A proline in a loop, flanked by isoleucines and an arginine, marks the site on this target, an OmpR/PhoB-type domain-containing protein from Acidobacteriota. The binder is a helical minibinder of 82 residues. All structures and effects described here come from a predictive model, and real binding may differ.

Target sequence: MGLVQTASNSPYRYQDAHLDVDFVRKCALVDSHRLVLTRKEYDLLALLVENAGEIIPRNVLLLRVWGYSSEIRTRTLDVHVRRLRKKLGSYSEQYIETIFGIGYRFQPFRANQRFQTGVPTSPLAASA

Starting binder: SSEPYEREAAELLRELERAYARYGRRNPAAGAEALALIAGYRKVLEGIKRYEGNPARKEDIWRSFVRQIRKEVPRIIRAMKQ

Here is the predicted structure of the unmutated complex.
Amino acid sequence: MGLVQTASNSPYRYQDAHLDVDFVRKCALVDSHRLVLTRKEYDLLALLVENAGEIIPRNVLLLRVWGYSSEIRTRTLDVHVRRLRKKLGSYSEQYIETIFGIGYRFQPFRANQRFQTGVPTSPLAASA
Amino acid sequence: SSEPYEREAAELLRELERAYARYGRRNPAAGAEALALIAGYRKVLEGIKRYEGNPARKEDIWRSFVRQIRKEVPRIIRAMKQ
Repeated sequence: MGLVQTASNSPYRYQDAHLDVDFVRKCALVDSHRLVLTRKEYDLLALLVENAGEIIPRNVLLLRVWGYSSEIRTRTLDVHVRRLRKKLGSYSEQYIETIFGIGYRFQPFRANQRFQTGVPTSPLAASA
Repeated sequence: SSEPYEREAAELLRELERAYARYGRRNPAAGAEALALIAGYRKVLEGIKRYEGNPARKEDIWRSFVRQIRKEVPRIIRAMKQ
């Protein structure tokens, strides 16, 4: 019987069942394997993880990671999110969520079950 | 319901806009960041208002946005006043 692990987040480290981000050493592991991240890929991941559950607008991500001070039409952010998703592997869709036309949100890993998220699928299925 | 979240988000955005008008030049770096946040938050607010998908997801998006700007708006206002 496996125990469901909960996420933990501190000024020094984020850790859940699959992802481990060390904010001091600026590195990350997936299932104990080191991710090979560029500086910008790490900075983007760290910013999202530090703000887990919160939607960060595109222009704010561009400003904070790349220093773009104005609203710029660019593919840079989307390309880096795609690269991060590739490196996160099979967990990518659970971790990095696109919020249509708005920005991106990091969601801590949840094993197997969708009992919450603001969508009543779990309570509806259980109550039926 | 998303209405309380929408109202609060609009109020926080207006607060940030007023603070920018008053303090945005006092600290140029913070002012530039505030201007970027204002532009981004306007787009987010309008994008969420036009979202026509699942109502529960719309509320989740509103809640997540409001939680973030509750934290960010006071921070950037304080930065501009320095």

The binder meets the target with its second and third helices. Helix 2 lies against target Pro57, Val60, Leu63 and Ile102. Helix 3 covers target Ile55 and Ile99 and forms salt bridges to Glu54, Arg64, Glu97 and Arg105. Each round modifies the baseline, the best design so far, and is compared with it.

## Round 1: Y41R

Binder Tyr41, in helix 2, rests against target Pro57. With arginine in its place, predicted affinity falls sharply, and the variant has no reliable modelled pose. Aromatic rings stack well on proline, so a flexible, charged side chain is probably a poor replacement.

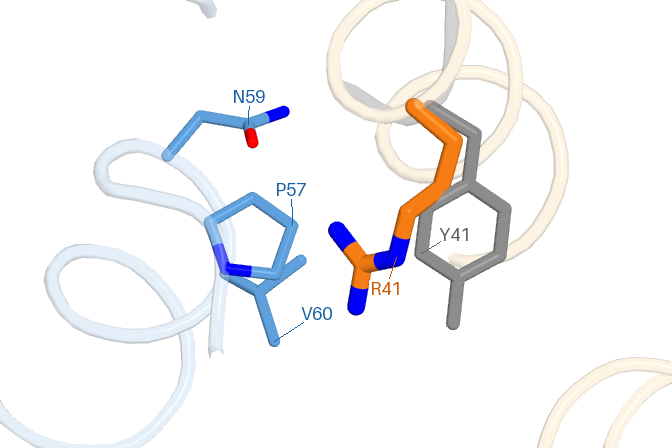
Y41R is overlaid on the baseline pose near target Pro57, Asn59 and Val60, with the old side chain gray, the new one orange and target residues blue. These views use one predicted model apiece and draw its polar contacts as dashes; the text counts only contacts that most of the models share.

## Round 2: E52R/R67K

Binder Glu52 sits in a loop with no lasting target contact, while Arg67 in helix 3 grazes target Glu54. The pair of substitutions is predicted to be neutral and is not kept. The new Arg52 also lacks a partner, and Lys67 lies against Glu54, plausibly an even exchange of positive side chains.

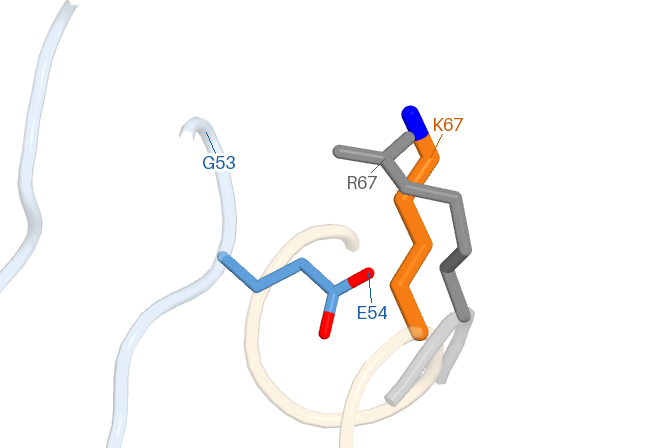
R67K is shown beside target Gly53 and Glu54.

## Round 3: R57T/R75E

In helix 3, binder Arg57 forms a salt bridge with target Glu97 close to target Arg105, and binder Arg75 lies near target Arg64. Replacing both sends computed binding down. The variant cannot be placed with confidence. Losing the bridge may outweigh any relief of repulsion between arginines, though the two effects cannot be separated.

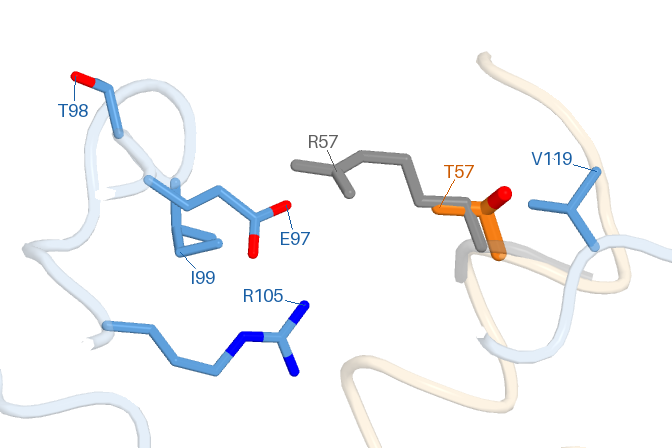
R57T is overlaid on the baseline pose near target Glu97, Ile99 and Arg105.

## Round 4: E72D

This substitution shortens binder Glu72, a helix 3 residue salt-bridged to target Arg64. The variant ranks about level with the baseline, which stays. Asp72 only just reaches the arginine, suggesting that this bridge contributes little.

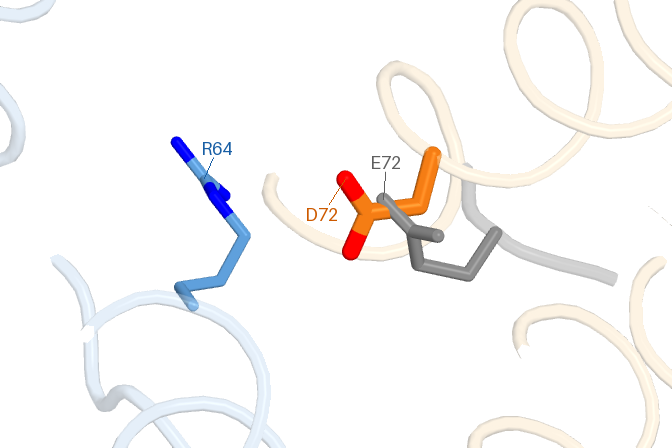
E72D is shown with target Arg64.

## Round 5: S64R

Binder Ser64, in helix 3, sits against target Ile55 and hydrogen-bonds to the backbone of Gly53 and Ile55. Arginine here is predicted to be deleterious, and no dependable pose emerges. A serine that reaches the target's backbone implies a close approach, probably too close for a long side chain.

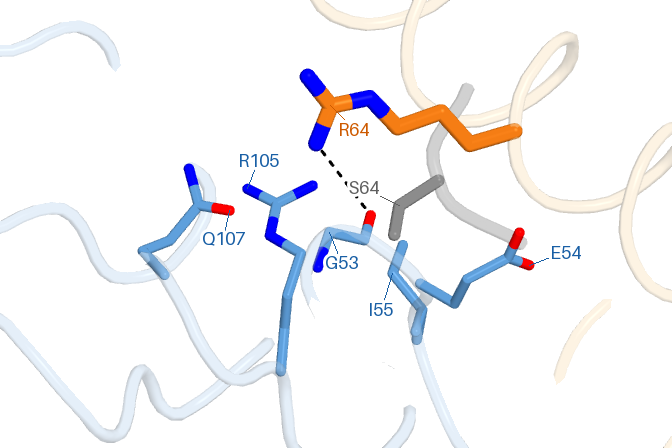
S64R is shown among target Gly53, Glu54, Ile55 and Arg105.

## Round 6: R57V/I61V

Valines replace two helix 3 residues: Arg57, the partner of target Glu97, and Ile61, which contacts target Ile55 and Ile99. The design ranks lower, and its placement is uncertain. The missing charge, the smaller hydrophobic side chain or valine's modest helix propensity could each contribute.

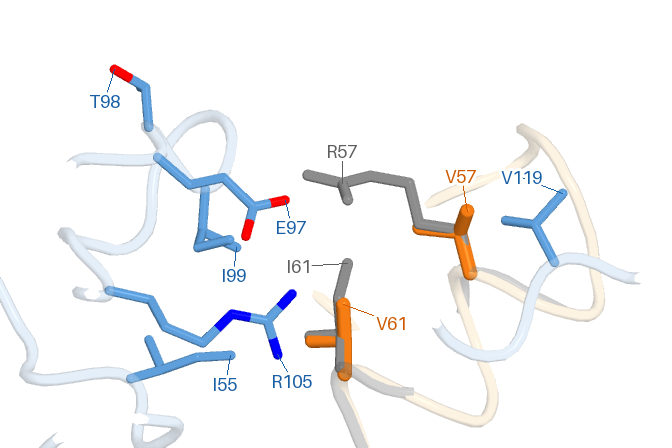
R57V/I61V is overlaid on the baseline pose near target Ile55, Glu97, Ile99 and Arg105.

## Round 7: D60W

Binder Asp60, in helix 3, forms a salt bridge with target Arg105. Predicted affinity falls when it becomes tryptophan. There is no trustworthy pose to inspect, but exchanging a complementary charge for a bulky neutral ring is a likely cause. The starting design remains the baseline.

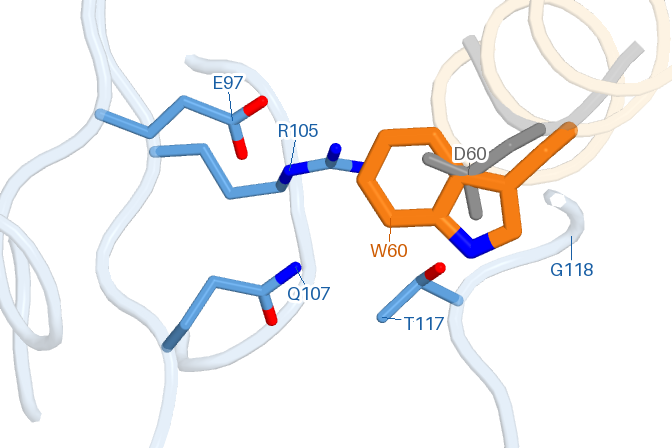
D60W is overlaid on the baseline pose near target Glu97, Arg105 and Gln107.

## Round 8: A32I/K43R

Neither Ala32 nor Lys43, both in binder helix 2, touches the target consistently. With the two replaced, computed binding goes up greatly, and this variant becomes the baseline.

Ile32 still has no regular partner, and Arg43 only brushes target Asn59. The binder shifts, however: its Arg57 gains a hydrogen bond to the backbone of target Thr98, and its Gln68 meets target Ile55, while other packing against Ile55 and Leu63 is lost. These contacts do not readily explain so large a gain, and neither substitution can be credited alone.

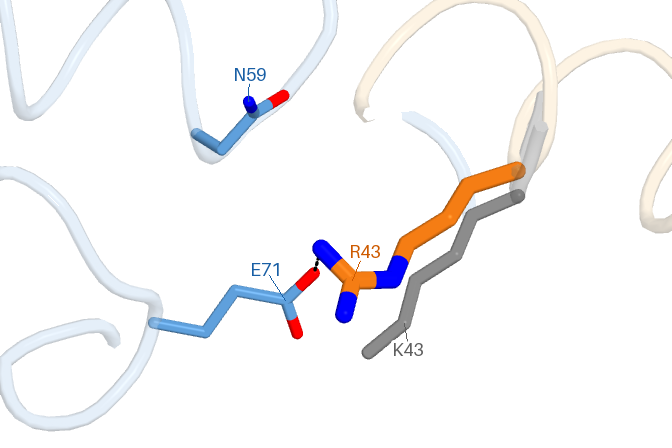
K43R is shown with target Asn59 and Glu71.

## Round 9: A36V

Binder Ala36, in helix 2, uses its backbone to hydrogen-bond to target Asn59. Valine is predicted to be beneficial and is carried forward. Val36 keeps that bond and adds packing against target Asn59, Val60 and Leu63, probably covering surface that alanine leaves open. The pose adjusts, bringing binder Tyr51 into a hydrogen bond with the backbone of target Phe100 and returning binder Ile61 to target Ile55.

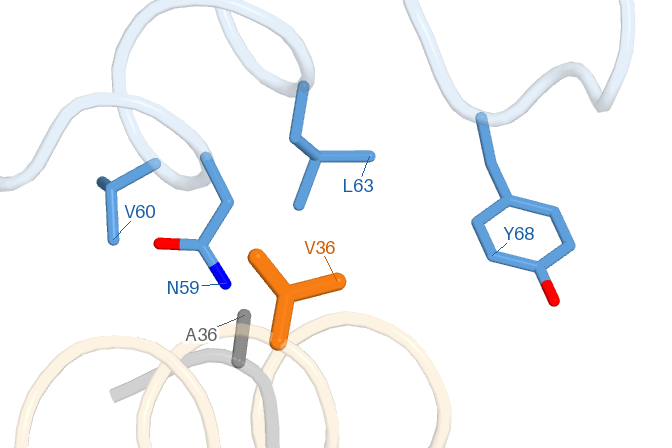
A36V is shown against target Asn59, Val60 and Leu63.

## Round 10: R57L

Binder Arg57, still paired with target Glu97 near Arg105, now changes alone. The leucine variant is inferior by the score. Leu57 merely skims target Ile55 and Arg105, and as the binder moves, its Val36 loses contact with target Asn59 and Val60. All three variants lacking Arg57 rank lower, which suggests that its salt bridge is worth the nearby like charge.

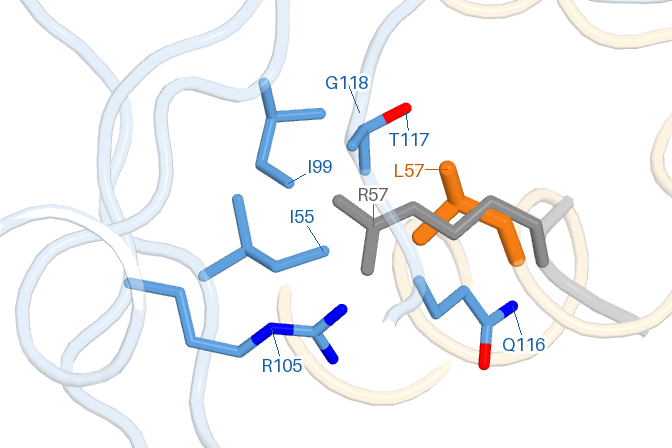
R57L is shown near target Ile55, Ile99 and Arg105, with the old binder overlaid on the new pose.

## Round 11: K71Y

Tyrosine replaces binder Lys71, which reaches from helix 3 to form a salt bridge with target Glu54. Computed binding goes down steeply. Tyr71 finds no stable contact, and the shifted binder loses hydrogen bonds to the backbone of target Gly53 and Phe100. The charge pair may help hold the wider interface in register.

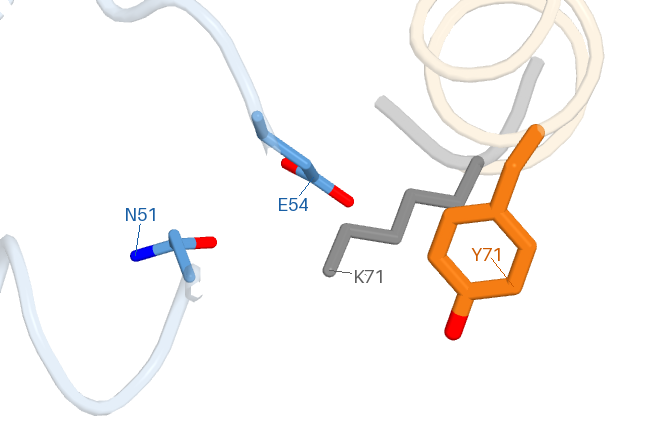
K71Y is shown with target Asn51 and Glu54.

## Round 12: E33D/E72S

Binder Glu33 in helix 2 and Glu72 in helix 3 both form salt bridges with target Arg64, and Glu33 also leans on target Leu63. Predicted affinity holds about steady, so the baseline stands. In the altered pose, Asp33 makes only glancing contact with Arg64 and Ser72 has no partner. Both bridges seem dispensable, perhaps because water competes well for these charges.

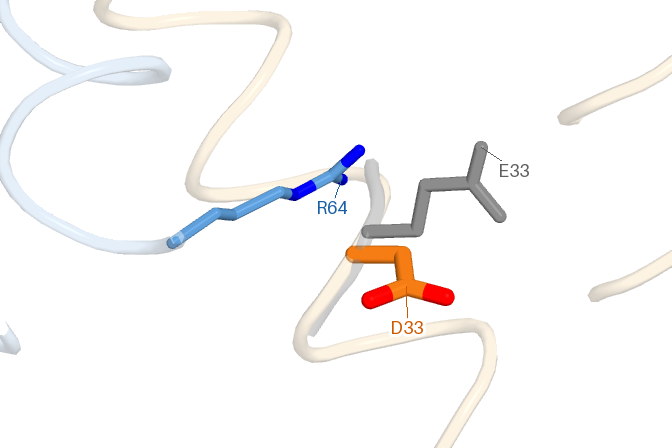
E33D is shown beside target Arg64, with the old binder overlaid on the new pose.

## Round 13: G40Q

Binder Gly40, in helix 2, lightly touches target Pro57 and Asn59. The glutamine variant ranks far lower and yields no convincing pose. Glycine usually costs a helix some stability, but here its lack of a side chain probably lets the helix lie close to the target.

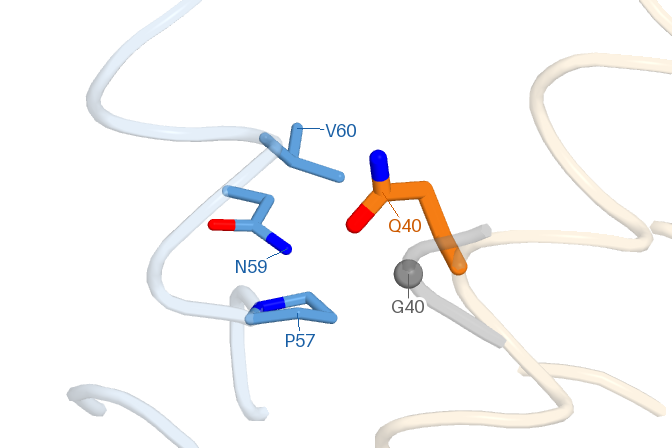
G40Q is shown with target Pro57, Asn59 and Val60.

## Round 14: L37I

Binder Leu37, in helix 2, contacts target Val60. Changing it to isoleucine leaves computed binding about the same, and leucine is retained. Ile37 grazes target Val60 and Arg64. Binder Tyr41 regains target Pro57 while binder Val36 loses Val60, so small gains and losses may cancel.

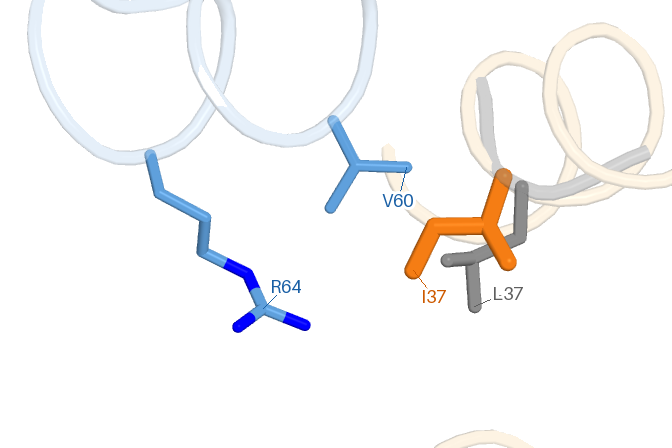
L37I is shown near target Val60 and Arg64.

## Round 15: Q68Y

Binder Gln68, in helix 3, lies against target Glu54. With tyrosine there, predicted affinity rises strongly, giving a new baseline. The ring contacts target Asn51, Glu54, Ile56 and Val60, and likely fills a partly hydrophobic patch that glutamine covers poorly. Elsewhere, binder Ile32 now meets target Leu63 and binder Arg43 meets target Ile102, while the losses include the bridge from binder Glu33 to target Arg64.

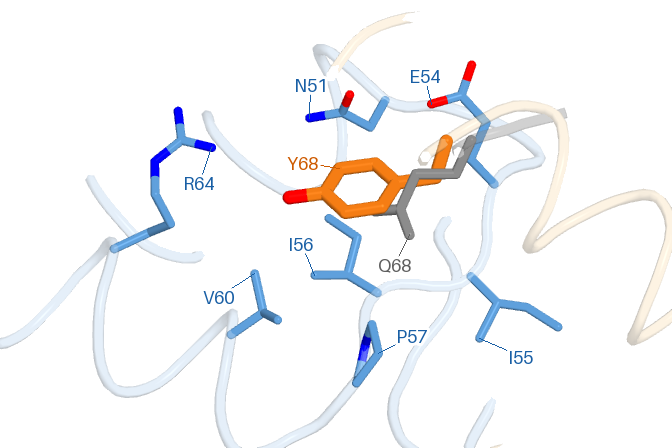
Q68Y is shown among target Asn51, Glu54, Ile56 and Val60.

## Round 16: Y68F

This substitution removes the hydroxyl from binder Tyr68, which touches target Asn51, Glu54, Ile56 and Val60. It is predicted to be neutral, and tyrosine stays. Phe68 keeps those contacts and adds target Pro57, implying that the ring supplies the benefit and the hydroxyl matters little.

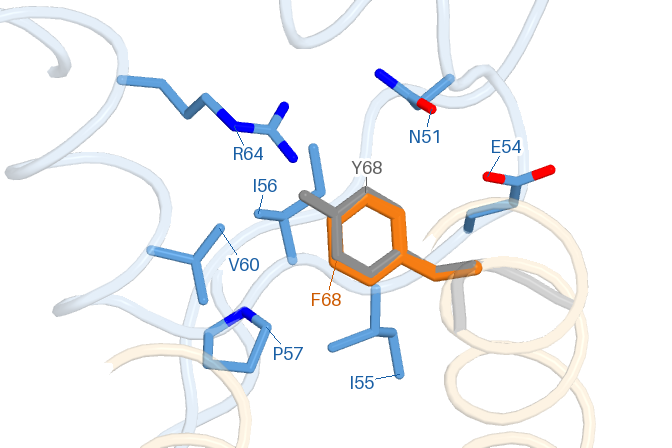
Y68F is shown among target Asn51, Glu54, Ile56, Pro57 and Val60.

## What the target wants

The best design overall is that of round 15, carrying A32I/A36V/K43R/Q68Y. It ranks far higher than the start, and its interface is predicted with confidence.

Final binder: SSEPYEREAAELLRELERAYARYGRRNPAAGIEALVLIAGYRRVLEGIKRYEGNPARKEDIWRSFVRYIRKEVPRIIRAMKQ

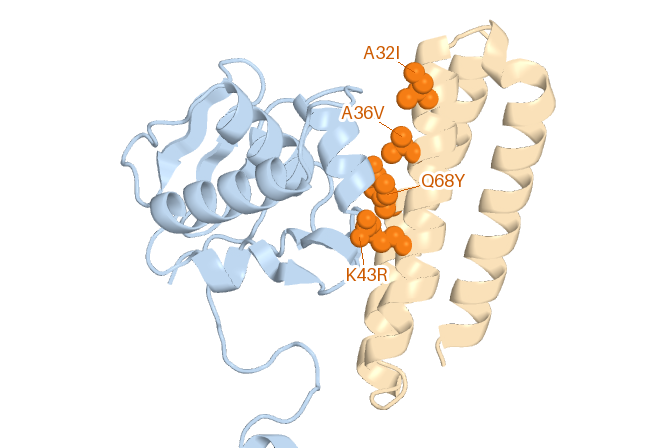
The final complex is shown with the target pale blue, the binder pale orange and side chains that differ from the start as orange spheres.

The predictions favor hydrophobic cover for target Ile56, Val60 and Leu63, supplied by an aromatic ring at binder position 68 and valine at 36. They also favor binder Ile32 and Arg43 together, although their separate contributions are unknown. Where the binder approaches most closely, small residues are preferred: glycine at 40, and serine at 64 for its hydrogen bonding to the target's backbone.

The charges that appear to matter lie along helix 3, where binder Arg57, Asp60 and Lys71 pair with target Glu97, Arg105 and Glu54, respectively. The bridges to target Arg64 seem optional, and binder positions 37, 52 and 67 tolerate the changes tried. The predictions argue against removing those three helix 3 charges, putting long side chains at 40 or 64, or replacing the ring at 41 with arginine.